Client: A glutamate juts from a helix of my target, the KH-like domain of the GTPase Der from Roseobacter denitrificans, and both chains of my antibody Fv gather around it.

Target: RRVTTAQLNRWLAGMLEAHPPPAPQGKRIKLRYMTQAKTRPPGFVVMCSHPDKVPDSYNRYLVNGLRLDFDMPGTPIRLWMRGQNDA

Starting design: VH: EVQLVQSGAEVKKPGASVKVSCKASGYTFRFYSIHWVRQAPGQGLEWIGGILLLRNSTKYRQKFQGRVTMTADTSTSTVYMELSSLRSEDTAVYYCARTDAGLQDGELIILTDVWGQGTLVTVSS VL: DVQVTQSPSSLSASVGDRVTITCRSSQSVSDGDGESHFSWYLHKPGKAPQLLIYEISNRFSGVPDRFSGSGSGTDFTLTISSLQPEDFATYYCMQYHDMRGTFGQGTKVEIK

Predicted complex (target, then binder):
Amino acid sequence: RRVTTAQLNRWLAGMLEAHPPPAPQGKRIKLRYMTQAKTRPPGFVVMCSHPDKVPDSYNRYLVNGLRLDFDMPGTPIRLWMRGQNDA
Amino acid sequence: EVQLVQSGAEVKKPGASVKVSCKASGYTFRFYSIHWVRQAPGQGLEWIGGILLLRNSTKYRQKFQGRVTMTADTSTSTVYMELSSLRSEDTAVYYCARTDAGLQDGELIILTDVWGQGTLVTVSS
Amino acid sequence: DVQVTQSPSSLSASVGDRVTITCRSSQSVSDGDGESHFSWYLHKPGKAPQLLIYEISNRFSGVPDRFSGSGSGTDFTLTISSLQPEDFATYYCMQYHDMRGTFGQGTKVEIK
Repeated sequence: RRVTTAQLNRWLAGMLEAHPPPAPQGKRIKLRYMTQAKTRPPGFVVMCSHPDKVPDSYNRYLVNGLRLDFDMPGTPIRLWMRGQNDA
Repeated sequence: EVQLVQSGAEVKKPGASVKVSCKASGYTFRFYSIHWVRQAPGQGLEWIGGILLLRNSTKYRQKFQGRVTMTADTSTSTVYMELSSLRSEDTAVYYCARTDAGLQDGELIILTDVWGQGTLVTVSS
Repeated sequence: DVQVTQSPSSLSASVGDRVTITCRSSQSVSDGDGESHFSWYLHKPGKAPQLLIYEISNRFSGVPDRFSGSGSGTDFTLTISSLQPEDFATYYCMQYHDMRGTFGQGTKVEIK
């Protein structure tokens, strides 16, 4: 299934509002932008400030939310964190 | 247009509970959070708690923890706030308000732009 | 809990005056998880609060140019550059973080 970039970023804003990413060792992680890179299986890219510092639990939070909020139960979902310099 | 319409005034005795409704219209209900704010006579605004409908996630101010419950019915686009073990100091006008979250130029933007008309709750013996 | 201290509690002013209201948060936006967001509201008796400024300095739709917001860290300011008759009201700042809001205690702006 394809989700528009506008829908994803409105959704991501709500996820950040409800449960912001941690700031391990005082380093704030900002999730800035999200897009869907693939549809089979659904794959999503999140642009963020410190991709290697995002905990597995926060990845699961986002994947579980995608599955519930966009009606993808039982679907394998891929999620990649990318640094701002990649843009 | 975008509106939040609240249930009518309530008169309650100490120890009772009150459940105030806030019906939303004119926007996509599930993508916003709804927050409850009250003003007691002669006092300022006090945030009580909020519910993010997308996740059914709730947060309450510590002083209300254990006495307040916020729920939503997506089929009617309505949020409820229930406050139990009422005391006279709970006499106030209770407002619901919509908070919009968005990403603008890579930054999270939060604004609370739409408010209900208010519900007077009077707690008296 | 985050606390927000707003000053002054009240002030008397004349039409045309410049008015400045300040808020100070007990906790910097960089001290915890996520970001804090600051906004300003106008509240008149018998009416619901109205959003004036969001994200420190952005005027909400329909808010006149005489209202401006500024600040950083723990210190935030609302300025009304030339007070108008409709501006006599109570003003509140709010810090919002992690789905939790905290209002300042309010500033009542009264006609002199």

Consultant: That is Glu17, numbering each chain sequentially rather than by an antibody scheme. The structures and binding effects here are computed, not measured, and may be mistaken. Near Glu17, the target offers a nonpolar helical surface and the charged Arg10 and Asp69. A basic stretch, Arg28, Lys30 and Arg32, faces CDR-H3 and CDR-L1. Each round is compared with the parent, the best design so far.

Client: What does heavy-chain L54F do?

Consultant: It is predicted to be neutral, so the parent stays. In CDR-H2, leucine rests against the target's Trp11 and Asp69. Phenylalanine also reaches Gly14 and Met15, but the extra coverage brings no evident benefit.

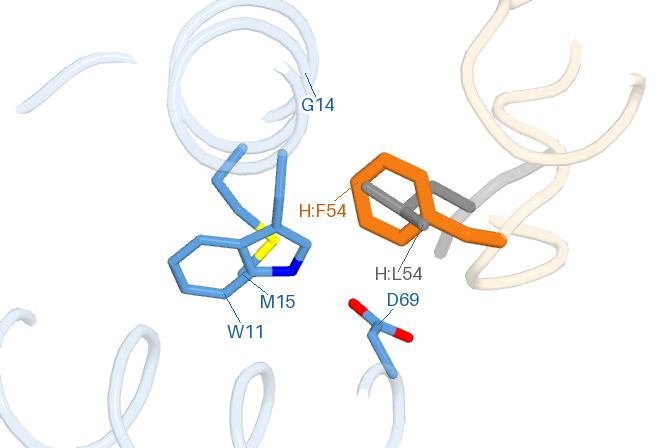
Heavy-chain L54F beside target Trp11, Gly14, Met15 and Asp69, with the old side chain gray, the new one orange and target residues blue. Each close-up shows one of several predicted models, with close polar atoms joined by dashes; the discussion ignores those that don't recur across predictions.

Client: And light-chain D33Y, in CDR-L1?

Consultant: Predicted binding is stronger, and the swap is kept. Aspartate touches the target's Pro22, whereas tyrosine lies against Leu16 and Pro21, a nonpolar patch that probably suits a ring better than a charge. Heavy-chain Glu107 also gains a salt bridge to target Arg28.

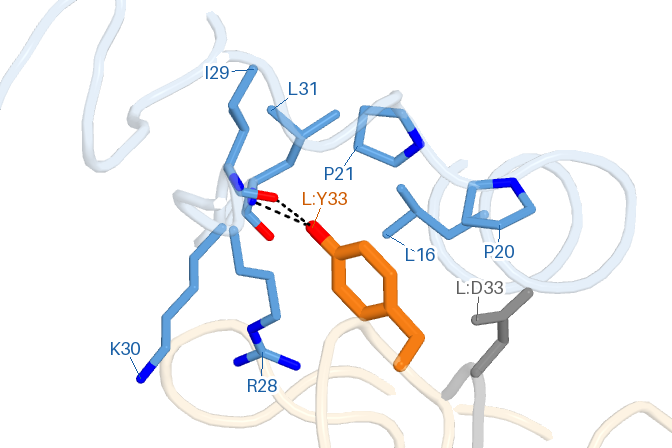
Light-chain D33Y near target Leu16, Pro21 and Arg28, with the old binder laid onto the new pose.

Client: Suppose heavy-chain F31S comes with light-chain Y33W and Y96L.

Consultant: The modelled interface deteriorates sharply. In the parent, heavy-chain Phe31 covers target Arg10, Trp11 and Phe70, light-chain Tyr33 meets Leu16 and Pro21, and light-chain Tyr96 hydrogen-bonds to Glu17. The variant cannot be placed reliably, so I can't say which change matters most.

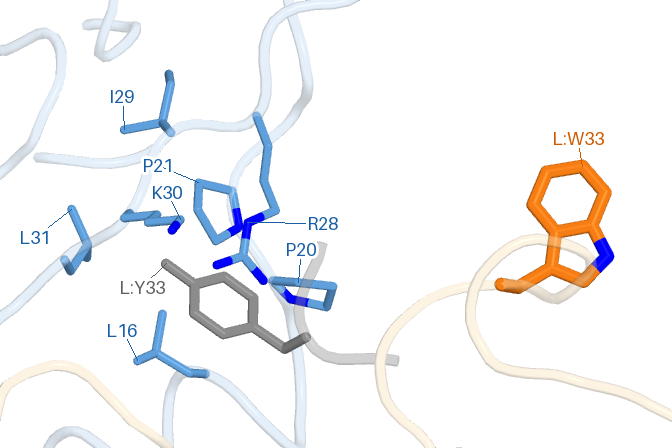
Light-chain Y33W, laid onto the parent's pose, near target Leu16, Pro20 and Pro21.

Client: How about heavy-chain A101S and G102D with light-chain Y33D?

Consultant: Computed binding goes far down, and no dependable pose emerges. Both CDR-H3 residues only graze the helix around target Ala13 in the parent. Polar groups may be costly there, but this round also removes the helpful light-chain tyrosine.

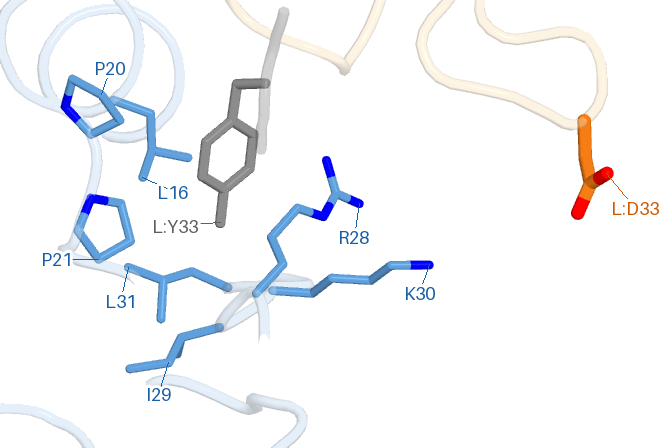
Light-chain Y33D, laid onto the parent's pose, near target Leu16, Pro21 and Arg28.

Client: What of heavy-chain L52F and L103R, plus light-chain G32A?

Consultant: Together they are predicted to be strongly deleterious. In the parent, heavy-chain Leu52 contacts target Glu17 and Ala18, heavy-chain Leu103 nestles against Leu12 and Leu16, and the glycine's backbone bonds to Arg28. An arginine among leucines is a plausible liability, though it isn't isolated and the variant's placement is uncertain.

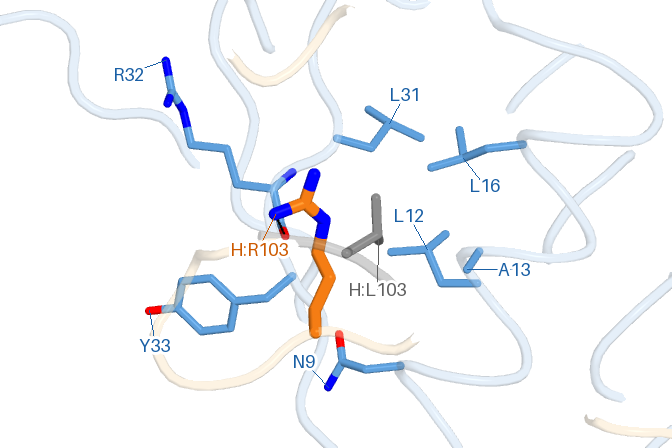
Heavy-chain L103R with target Asn9, Leu12, Ala13 and Leu16.

Client: What happens with heavy-chain G106W alone?

Consultant: On this parent, predicted binding is much weaker. The CDR-H3 glycine skims target Arg28, Lys30, Leu31 and Arg32. With tryptophan there is no trustworthy pose, so the contacts don't explain the drop.

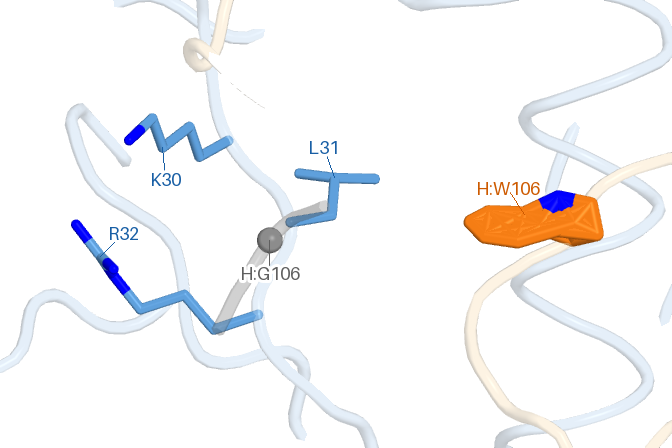
Heavy-chain G106W, laid onto the parent's pose, beside target Lys30, Leu31 and Arg32.

Client: And light-chain D31E?

Consultant: Computed binding is about level, and the parent stands. The CDR-L1 aspartate only brushes target Arg28, and the longer glutamate finds no lasting partner, so little seems to be at stake.

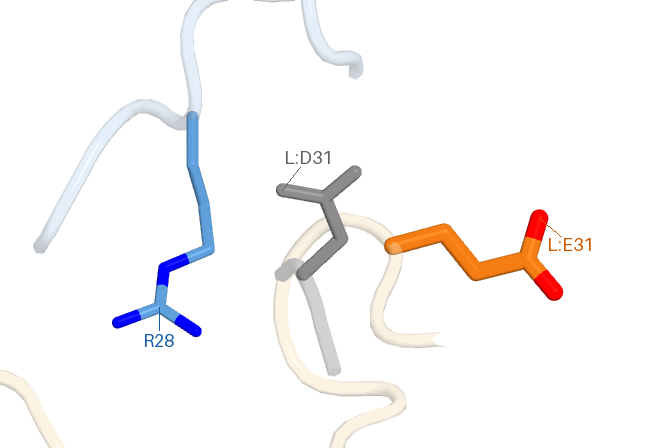
Light-chain D31E near target Arg28.

Client: Take heavy-chain A101Y with light-chain E35K and M99R.

Consultant: The modelled interface improves, and all three swaps enter the parent. Where alanine hardly reaches the helix, heavy-chain Tyr101 spreads over target Ala13, Gly14 and Glu17. Small helix residues leave room for a ring, which may help. In the light chain, position 35 has no stable contact either way, while Arg99 in CDR-L3 leans on target Glu17 as methionine does, now with a complementary charge. The backbone of heavy-chain Gly106 also gains a hydrogen bond to target Arg28. No single swap can take the credit.

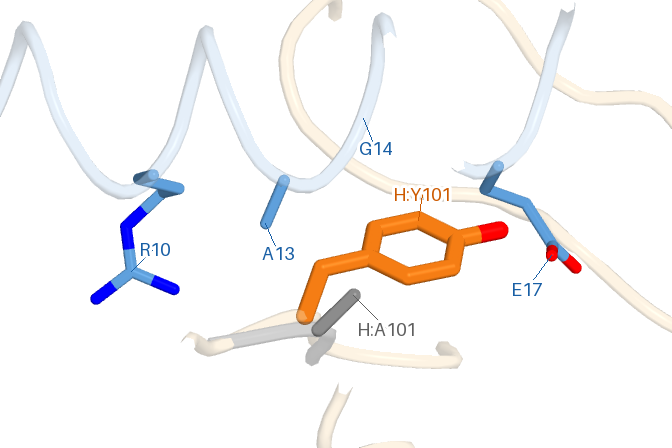
Heavy-chain A101Y with target Arg10, Ala13, Gly14 and Glu17.

Client: What does heavy-chain G106A do from there?

Consultant: It is predicted to destabilize the complex, so glycine stays. Alanine touches target Lys30 and Arg32 but gives up the backbone bond to Arg28, and heavy-chain Tyr101 slips off Ala13 and Gly14. The loop may be shifting for too little return.

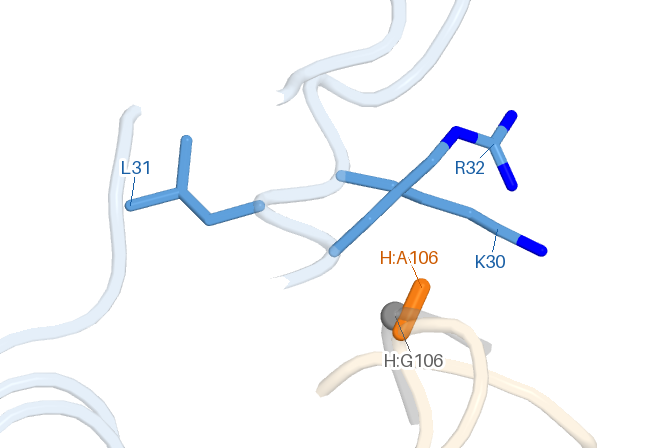
Heavy-chain G106A beside target Lys30, Leu31 and Arg32.

Client: And heavy-chain S57L and G106W together with light-chain K35E?

Consultant: Computed binding goes up, making this the parent. Heavy-chain Trp106 trades glycine's bond to target Arg28 for a backbone-to-backbone bond with Arg32, and lies across Lys30, Leu31, Arg32, Cys48, Ser49 and Gln84. Heavy-chain Leu57 reaches target Ala18, and light-chain Glu35 forms salt bridges with Arg28 and Lys30, where the serine and lysine have no steady partners.

Since the same tryptophan fares badly on an earlier parent, context evidently matters. That parent also has light-chain Glu35, so the difference presumably involves heavy-chain Leu57, heavy-chain Tyr101 or light-chain Arg99.

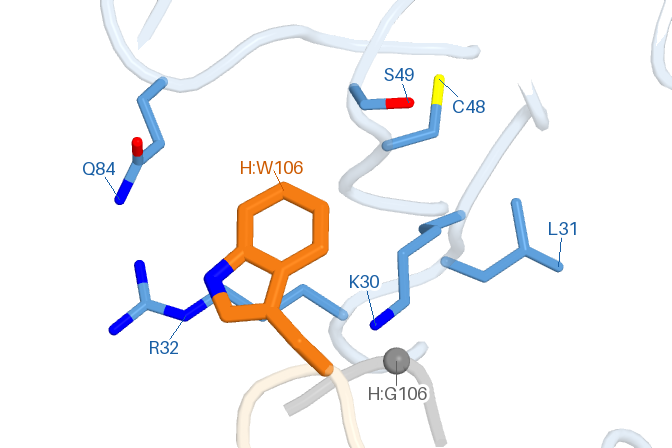
Heavy-chain G106W with target Lys30, Leu31, Arg32, Cys48, Ser49 and Gln84.

Client: What about heavy-chain T58I?

Consultant: Predicted binding is essentially unchanged, and the swap isn't kept. Neither side chain at this CDR-H2 position engages the target. Heavy-chain Arg30 loses its salt bridge to target Asp69 without apparent cost.

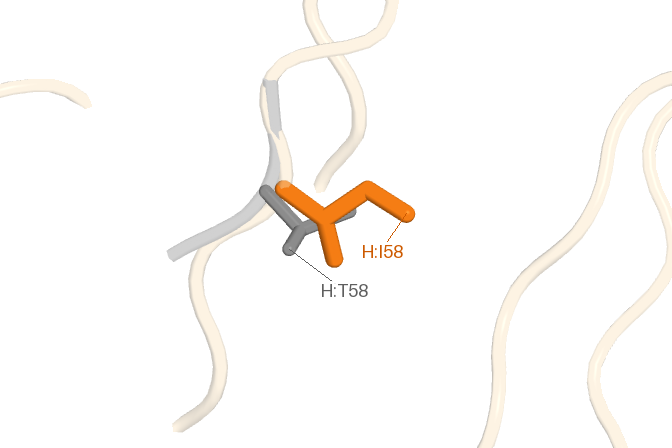
Heavy-chain T58I, with no target residue close enough to draw.

Client: Consider heavy-chain Y32N and R55S with light-chain Y33F.

Consultant: That set is predicted to destabilize the complex severely, leaving no credible pose. In the parent, heavy-chain Tyr32 lies against target Arg10 and hydrogen-bonds to it, heavy-chain Arg55 pairs with Asp69, and light-chain Tyr33 touches Pro21. The shorter heavy-chain replacements probably cannot keep those polar links, though the missing light-chain hydroxyl could also matter.

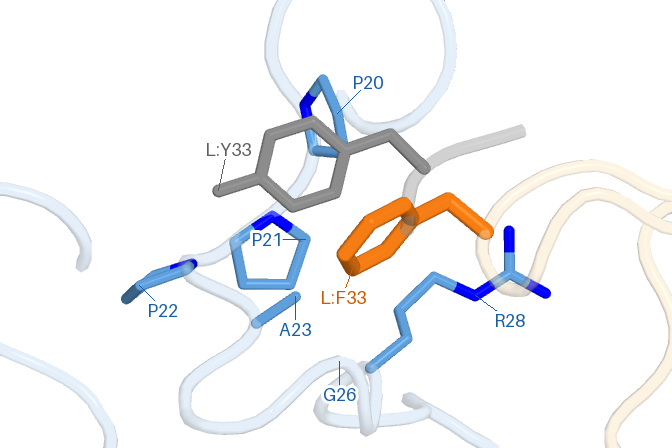
Light-chain Y33F near target Pro20, Pro21, Pro22 and Arg28.

Client: How do heavy-chain L52N, R55N and Q104W fare?

Consultant: Predicted binding is far weaker, despite new hydrogen bonds. Heavy-chain Asn52 keeps leucine's contact with target Ala18 and bonds to Glu17 and the Gly14 backbone. Heavy-chain Asn55 bonds to His19 in place of the Asp69 salt bridge. The tryptophan loses glutamine's faint touch on target Arg32, and heavy-chain Leu103 leaves the target's Leu31, Arg32 and Tyr33. Polar groups must shed water to bond, so they may not repay the lost packing and charge pairing.

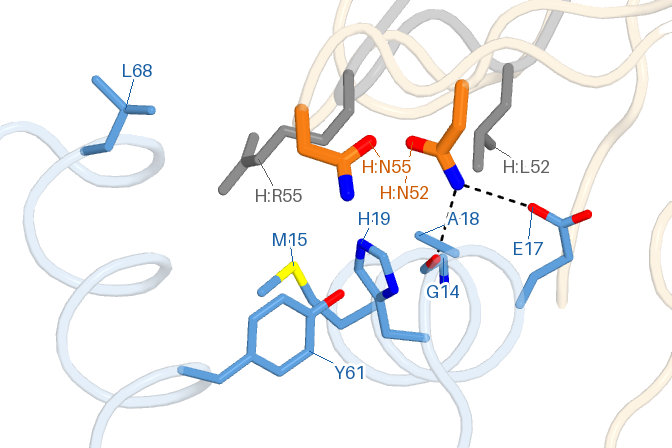
Heavy-chain L52N and R55N with target Gly14, Glu17, Ala18 and His19.

Client: And heavy-chain D100E, Y101D and G102Y, side by side in CDR-H3?

Consultant: Computed binding drops steeply, and the antibody sits differently. In the parent, heavy-chain Asp100 pairs with target Arg10, the tyrosine covers Ala13 and Glu17, and the glycine grazes Asn9 and Ala13. All three replacements instead lie near target Arg32, with the new tyrosine also against Lys30 and Leu31. This segment seems to help seat the loop on the helix.

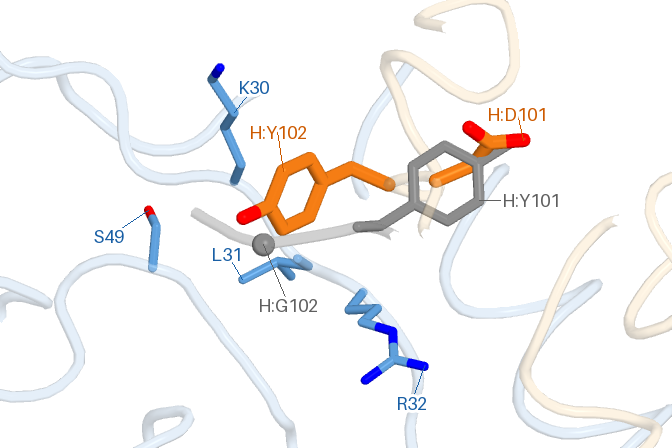
Heavy-chain G102Y and Y101D near target Lys30, Leu31, Arg32 and Ser49, with the old binder laid onto the new pose.

Client: What follows from heavy-chain D105Y with light-chain Y33W and E35Y?

Consultant: The modelled interface deteriorates greatly. Heavy-chain Asp105 holds target Arg32 by a salt bridge and a backbone bond, and light-chain Glu35 pairs with Arg28 and Lys30. The tyrosines replacing them make only glancing contact, while the light-chain ring at 33 moves from target Pro21 to Leu16 and Pro20. Removing acids from a basic patch is a likely cause, but the swaps aren't separated.

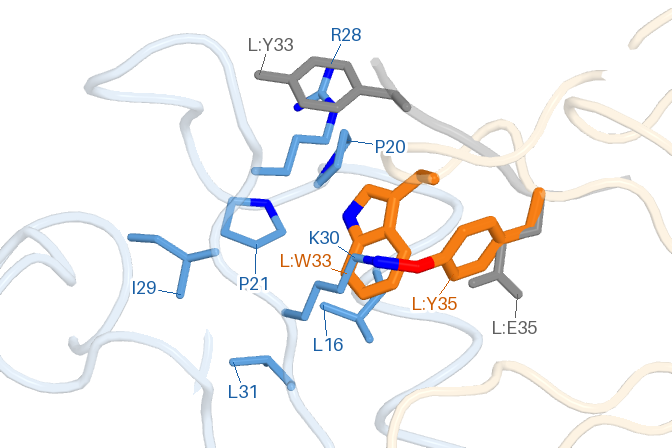
Light-chain Y33W and E35Y near target Leu16, Pro20, Arg28 and Lys30, with the old binder laid onto the new pose.

Client: And heavy-chain D105S by itself?

Consultant: It is predicted to be deleterious. Serine keeps neither link to target Arg32, and heavy-chain Leu103 again leaves the target's Leu31, Arg32 and Tyr33. Gains elsewhere, including a salt bridge from heavy-chain Glu107 to target Lys30, don't compensate. The aspartate appears to pin CDR-H3 against the strand.

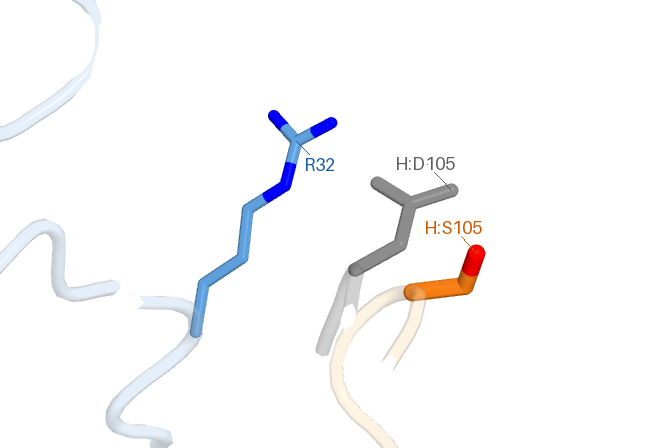
Heavy-chain D105S beside target Arg32.

Client: Which design comes out best overall?

Consultant: The one carrying heavy-chain S57L, A101Y and G106W with light-chain D33Y and M99R, and light-chain Glu35 as at the start. Its predicted binding is far stronger than the starting design's, though confidence in the modelled interface is only moderate.

Final design: VH: EVQLVQSGAEVKKPGASVKVSCKASGYTFRFYSIHWVRQAPGQGLEWIGGILLLRNLTKYRQKFQGRVTMTADTSTSTVYMELSSLRSEDTAVYYCARTDYGLQDWELIILTDVWGQGTLVTVSS VL: DVQVTQSPSSLSASVGDRVTITCRSSQSVSDGYGESHFSWYLHKPGKAPQLLIYEISNRFSGVPDRFSGSGSGTDFTLTISSLQPEDFATYYCMQYHDRRGTFGQGTKVEIK

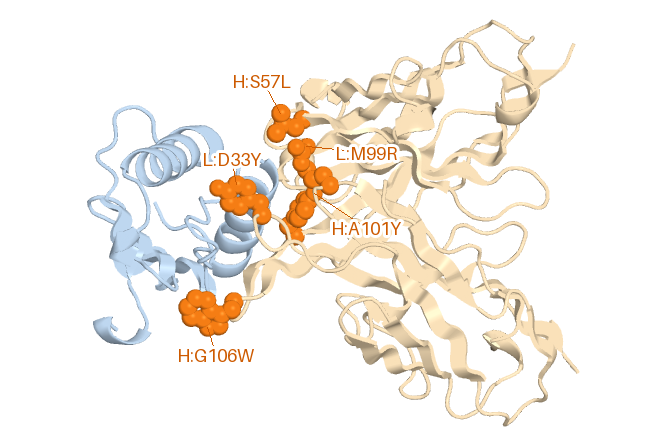
The whole final complex, with the target pale blue, the binder pale orange and side chains that differ from the start as orange spheres.

Client: So what does this target want from a binder?

Consultant: The predictions favor rings and leucines over its nonpolar surfaces: heavy-chain Tyr101 by target Ala13 and Glu17, heavy-chain leucines 52, 54 and 57 along the same helix, heavy-chain Leu103 between helix and strand, and light-chain Tyr33 on Pro21. Heavy-chain Trp106 covers the region around target Arg32, but is favored only in company with other swaps.

Around that packing, they favor opposite charges: heavy-chain Asp105 for target Arg32, light-chain Glu35 for Arg28 and Lys30, light-chain Arg99 near Glu17, and heavy-chain Arg55 for Asp69. Target Arg10 takes heavy-chain Asp100, flanked by heavy-chain Phe31 and Tyr32. Single swaps support light-chain Tyr33 and heavy-chain Asp105 most directly; the rest relies largely on combined swaps and modelled contacts.

They argue against stripping the acids facing the basic stretch, or trading the helix-facing rings and leucines for polar or charged side chains. Enlarging heavy-chain Leu54, or swapping outlying residues such as heavy-chain Thr58 and light-chain Asp31, is expected to gain little.